Researcher: The target is a DUF5658 domain-containing protein from Roseovarius.

Target sequence: MSDLVFIWAVYLLAQFADVATTRAALRGGLVEANPLMARLMGLTGNWWAVKFGVALAAGILLTWLGQERWIMLLAAITGGVAVNNWRLLRKERERR

Starting binder: QELRDDDGGLILELETDGVVIEVYRVKDPDGPPAAAFTQVPEELEFFYSFFFFSKTVREDDAIEAVERYLRENGSPEDLALFREAVRRALQ

Computed backbone of the complex, before any changes:
Amino acid sequence: MSDLVFIWAVYLLAQFADVATTRAALRGGLVEANPLMARLMGLTGNWWAVKFGVALAAGILLTWLGQERWIMLLAAITGGVAVNNWRLLRKERERR
Amino acid sequence: QELRDDDGGLILELETDGVVIEVYRVKDPDGPPAAAFTQVPEELEFFYSFFFFSKTVREDDAIEAVERYLRENGSPEDLALFREAVRRALQ
């Protein structure tokens, strides 16, 4: 598997995990604190589609610029966010 | 600074001592009522918006943090507005 295909697979998985854990967290009684995400969530019920669209555009741009390692950095950051959302959600469910 | 209770999401926007506080109702037709809170220095708002990833926090912690800030740097009216905005967002 080429490095680019692997990088994109990890990137998209991280983006999906971020969206899924955020949606679960909001339904589990947590709140969104990122100003951009908060505004998006207030404007549209399809905030996840906009997040995916921006992620795709960023990945395509970085690929076009030959900056694939920055895509991997974004995947790592996004994956970390998803793990943190999941940890907080588990803690909230345990406190019930 | 006044409550906005339309279905488009923004319920409250406060500016106190250079910090912007906003309360949004989350639009999710398939989910339970949820809110989003922002509390950022006005000069840093653009910078935080540059990072397009979610940051979730416990509701109680977020409410207490904003209320503490408003007690120290805001007015009783600002605090009352925030409390009502949160109540509306979660209905």

Modeller: All structures and changes in binding here come from computation, not measurement.

Researcher: The first trial is T56->I/E59->Q in the binder. How does it fare?

Modeller: It scores far above the start and becomes the working design. In a binder loop, I56 gives up threonine's hydrogen bond to target N85, keeps touching A25, L30 and N85, and adds T22, L26 and E32. In the binder's second helix, Q59 rests against target V31 as glutamate did. A better fit to a partly nonpolar patch may explain the gain, though neither mutation is tested alone.

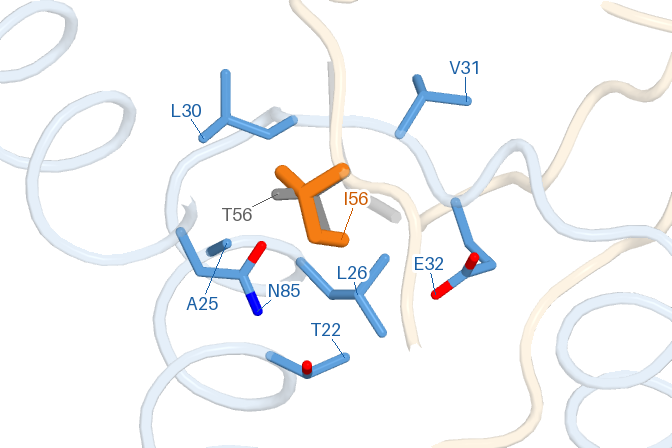
T56->I, with the old side chain gray, the new one orange, and target residues including A25, L26, L30 and N85 blue. Only one of the repeated predictions is pictured each time, with dashes for its possible hydrogen bonds; the text follows the consensus of the predictions, so the two can differ.

Researcher: What about A34->D/Y48->E?

Modeller: The pair is predicted to be harmful and is dropped. Loop residue D34 makes fuller contact with target L26, but in the binder's first helix, E48 loses tyrosine's packing against target P35 and only grazes N34. Binder F51 also loses its backbone hydrogen bond to N34. These losses may outweigh gains elsewhere, including a salt bridge from binder D30 to target R23.

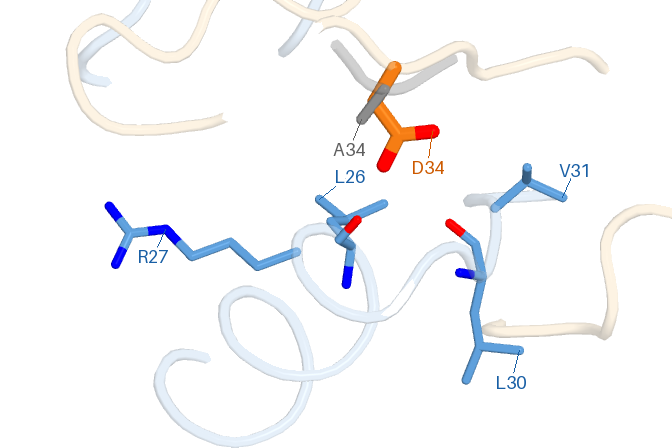
A34->D beside target L26, R27, L30 and V31.

Researcher: How does Y24->Q/V57->F compare?

Modeller: It is far less likely to bind, by the model. In the working design, Y24 on the second strand lies against target A38 and R39 and hydrogen-bonds to R39, while loop residue V57 pairs its backbone with target V31 and touches A33. The variant cannot be placed reliably, so its contacts are unknown. Losing the ring at 24 or crowding the backbone pairing at 57 could be responsible.

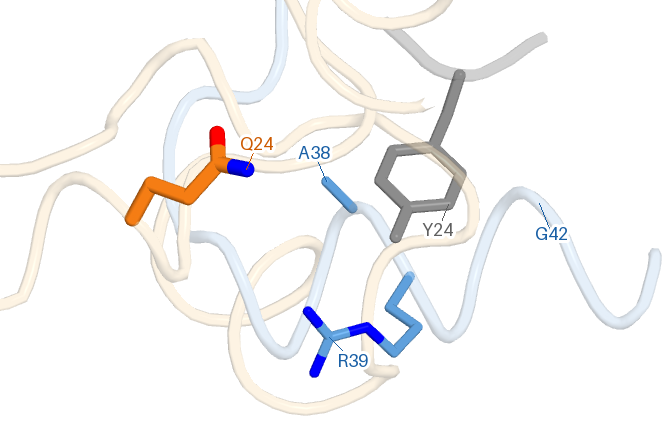
Y24->Q, with the variant laid onto the earlier design's pose, near target A38, R39 and G42.

Researcher: And P32->R?

Modeller: That is predicted to be strongly deleterious. Binder P32 sits in a loop against target R27, and with arginine there the model finds no dependable complex. The mutation puts a positive charge near another and removes proline's restraint on the loop, and either might matter.

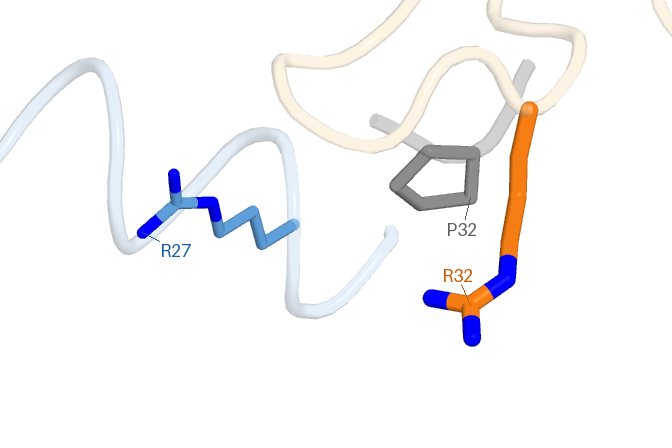
P32->R next to target R27.

Researcher: What does T38->L/I56->W do?

Modeller: It scores far below the working design. Binder T38, on the third strand, contacts target P35, and I56 nestles among residues including target A25, L26 and L30. Both replacements are larger, so crowding is plausible, but the variant's placement is too uncertain to show a clash at either site.

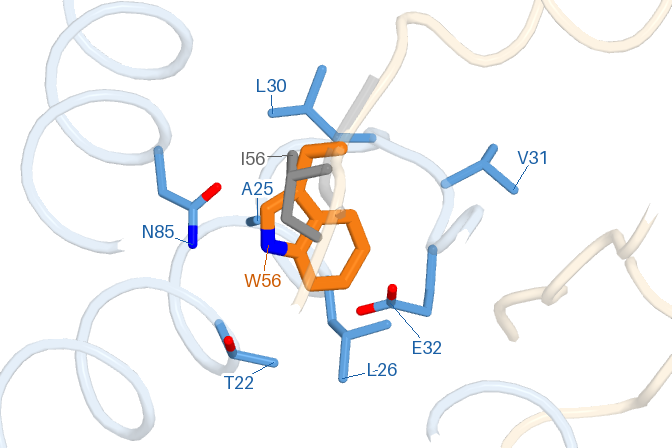
I56->W among target T22, A25, L26, L30 and N85.

Researcher: What happens with F52->G/A62->W?

Modeller: The prediction is that it is very harmful. Binder loop residue F52 lies against target L36, M37, L40, V50, K51 and V54, a largely hydrophobic surface, whereas glycine only brushes N34, M37 and K51. W62, in the second helix, gains packing against target V31 and A33, but binder V40 and Y48 lose target P35, and binder E45 loses its salt bridge to R39. An uncovered patch, a looser loop or a shift forced by tryptophan could each contribute.

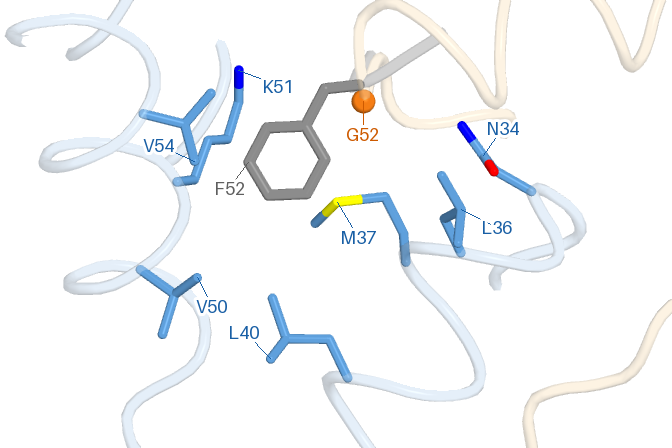
F52->G with target L36, M37, L40, V50, K51 and V54.

Researcher: How about Q59->R?

Modeller: It is predicted to be beneficial and joins the working design. Binder R59 keeps glutamine's contact with target V31 and also reaches G29, touching it and hydrogen-bonding to its backbone. Arginine is a long hydrogen-bond donor, well suited to a backbone carbonyl in a loop, which probably explains the gain.

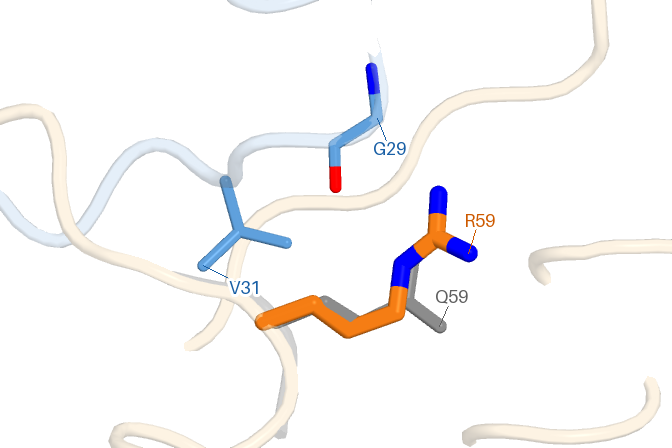
Q59->R beside target G29 and V31.

Researcher: Where does F37->I/Y48->F land?

Modeller: It scores above the working design, so both mutations are carried forward. On the third strand, I37 retains the backbone pairing with target E32 but loses phenylalanine's contact with V31. F48 only skims target N34, P35 and L36, where tyrosine sat against P35. Binder V57 picks up contact with target A33, but the changes are mostly losses and do not explain the improvement.

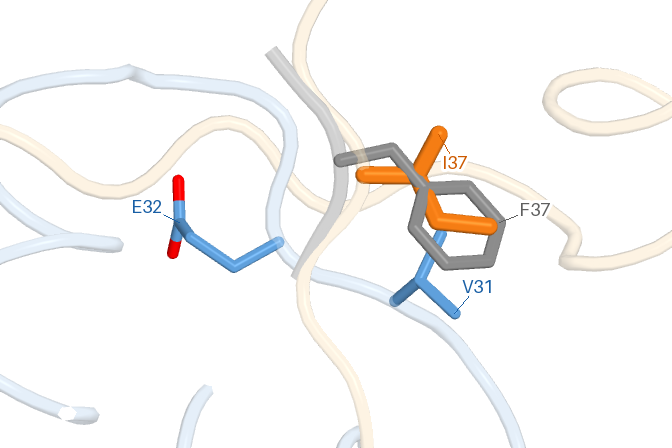
F37->I alongside target V31 and E32.

Researcher: What is the effect of K27->G?

Modeller: By the model, the variant is less likely to bind, so lysine stays. Binder K27, in a loop, hydrogen-bonds to the backbone of target M41 and G42 and lies along G42, L43 and T44. Glycine holds no stable contact, even through its backbone, which suggests that the side chain helps seat this loop. New links elsewhere, such as a salt bridge from binder D28 to target R23, apparently do not compensate.

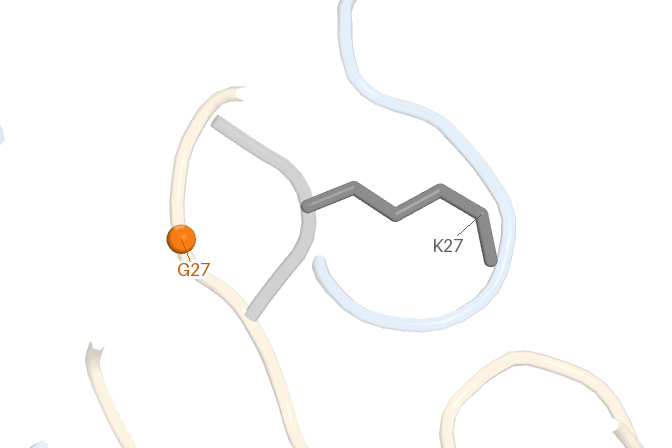
K27->G, with the old binder laid onto the new pose.

Researcher: And F53->E?

Modeller: It is predicted to be neutral, and the working design is unchanged. This binder loop position keeps its backbone hydrogen bond to target N34. Glutamate loses the ring's contact with target I77 and comes near the like-charged D18, but it still touches T78 and adds a hydrogen bond to it. Those effects may roughly cancel.

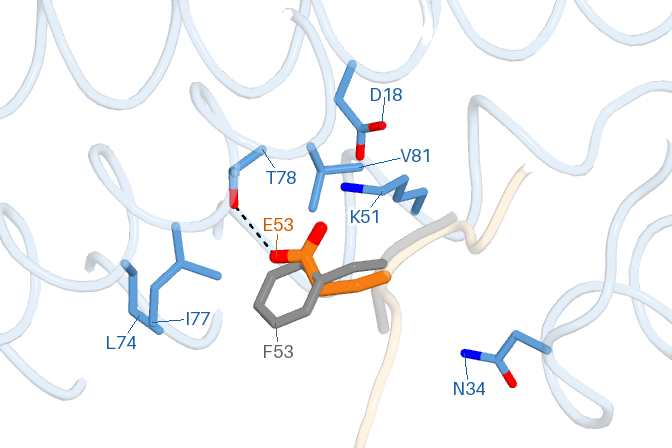
F53->E near target D18, N34, I77 and T78.

Researcher: What does the model make of F52->H?

Modeller: It scores about level with the working design and is not adopted. Histidine still meets target L36 and V54, though phenylalanine's other contacts go, including the backbone hydrogen bond to K51. A smaller, more polar ring seems to suffice, so full coverage of this hydrophobic patch may be unnecessary.

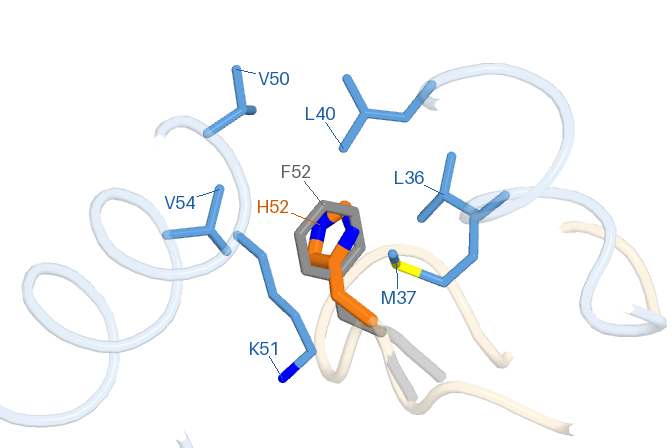
F52->H with target L36, M37, L40, V50, K51 and V54.

Researcher: How does F53->S fare?

Modeller: The mutation is predicted to be harmless but no help, so F53 remains. Serine gives up packing against target I77 and T78, gains a hydrogen bond to D18, and preserves the backbone bond to N34. With aromatic, acidic and small polar residues faring alike, the backbone probably matters more here than the side chain.

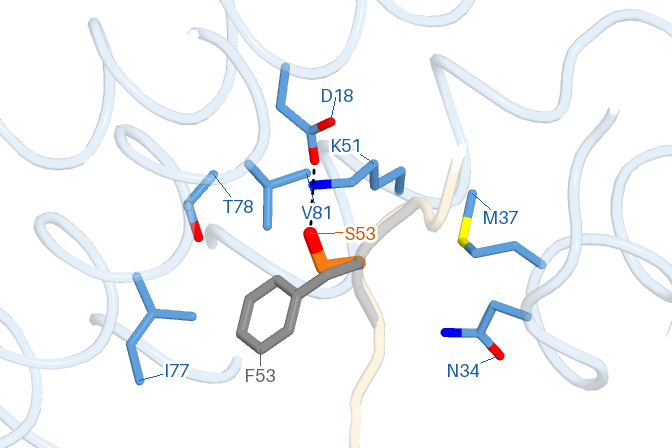
F53->S near target D18, N34, I77 and T78.

Researcher: What about K55->R?

Modeller: It is about as likely to bind, by the model, and is not kept. In this binder loop, arginine reproduces lysine's backbone hydrogen bonds to target E32 and A33 and its packing against A33 and N34. Neither forms a salt bridge, so exchanging one positive side chain for another appears to change little.

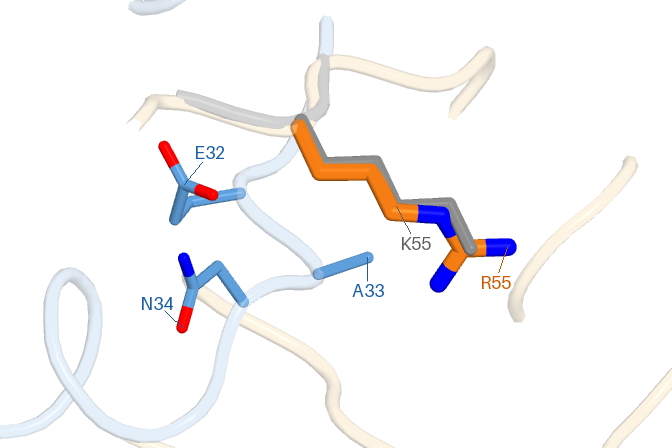
K55->R beside target E32, A33 and N34.

Researcher: And V26->I/K55->V?

Modeller: Together they are predicted to be neutral, and neither is carried forward. Binder loop residue I26 keeps valine's contact with target M41 and adds target L26. V55 makes the same contacts as lysine despite being short, branched and uncharged, which suggests that position 55 also works mainly through its backbone.

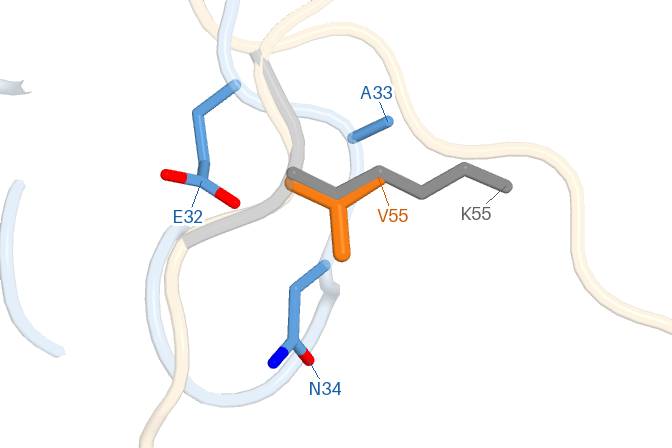
K55->V beside target E32, A33 and N34.

Researcher: What comes of A36->K/K55->L?

Modeller: That pair scores far below the working design. Binder A36, on the third strand, tucks against target E32 and A38, while K55 bonds to E32 and A33. No trustworthy complex emerges for the variant. Since position 55 tolerates arginine and valine, the long lysine at 36 is the likelier cause, though this trial cannot clear leucine.

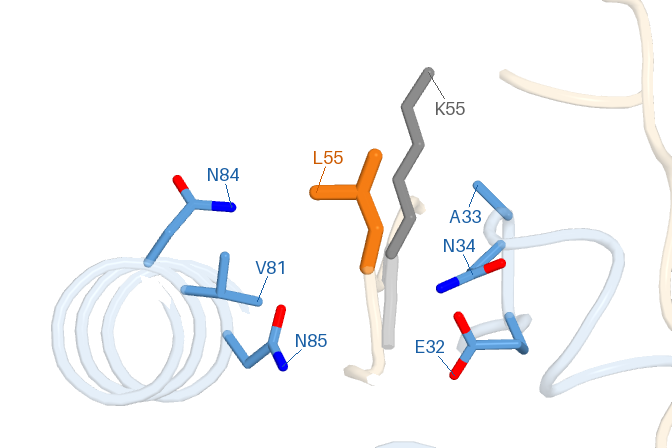
K55->L with target E32, A33, N34, V81, N84 and N85.

Researcher: How does I56->Y/R59->E compare?

Modeller: It is predicted to be highly deleterious, and the binder's position is too uncertain to read new contacts. Tyrosine may be too bulky for the space I56 occupies by target A25, L26 and L30. Glutamate cannot donate the hydrogen bond that R59 makes to target G29. Both trials with an aromatic residue at 56 fare badly, but each includes another mutation.

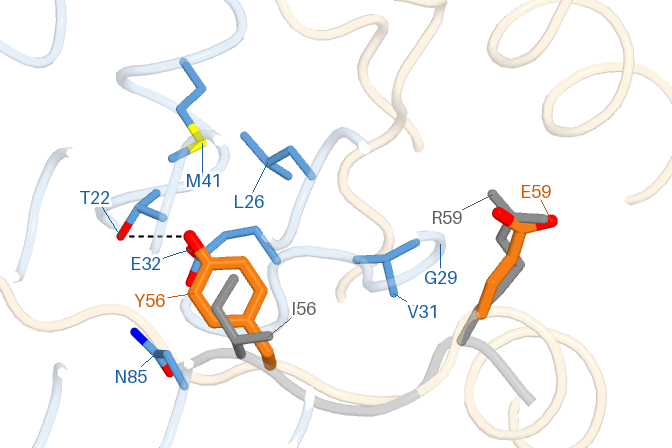
I56->Y/R59->E with target residues including T22, L26, G29, V31 and N85.

Researcher: What does A36->M do?

Modeller: It makes the design far less likely to bind, by the model. Alanine's methyl group fits against target E32 and A38, right beside the backbone pairing of binder I37, and methionine yields no reliable bound arrangement. Because methionine is uncharged and is the only mutation, size is the likely problem, which would also fit the result with lysine.

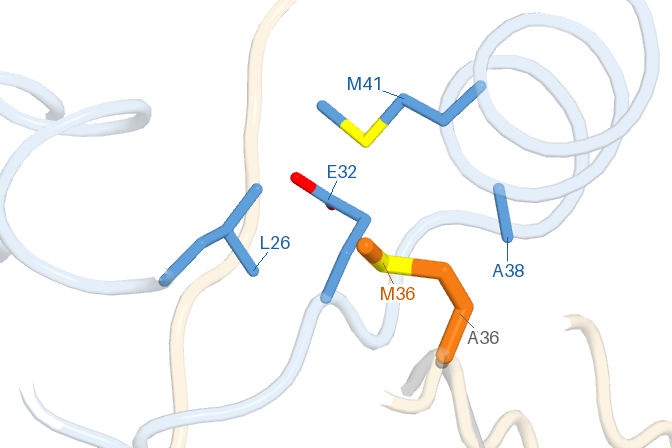
A36->M among target L26, E32, A38 and M41.

Researcher: Which design is best overall?

Modeller: The one carrying F37->I/Y48->F/T56->I/E59->R, with position 59 reached by way of glutamine. It scores far above the start, and its interface is predicted with confidence.

Final binder: QELRDDDGGLILELETDGVVIEVYRVKDPDGPPAAAITQVPEELEFFFSFFFFSKIVRRDDAIEAVERYLRENGSPEDLALFREAVRRALQ

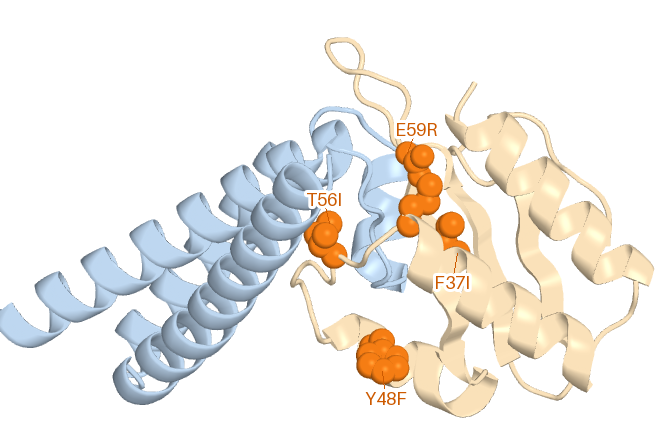
The whole final complex, with the target pale blue, the binder pale orange, and side chains that differ from the start as orange spheres.

Researcher: So what does this target want from a binder?

Modeller: The predictions favor backbone hydrogen bonds to the target loop from V31 to N34, supplied by binder positions 37, 51, 53, 55 and 57. Around that framework, they favor a medium-sized hydrophobic residue such as isoleucine at 56, arginine at 59 to reach target G29, and I37 with F48, which are supported only as a pair. They also favor keeping a small alanine at 36, proline at 32 against target R27, and lysine at 27 along target G42 to T44. Position 52 accepts either a phenylalanine or a histidine ring, while 53 and 55 allow varied side chains.

The clearest things to avoid, by the model, are a long side chain at 36, arginine at 32 and glycine at 27. Large aromatics at 56, glycine at 52, glutamate at 48 or 59, and Y24->Q/V57->F also look unfavorable, though that evidence comes from paired mutations.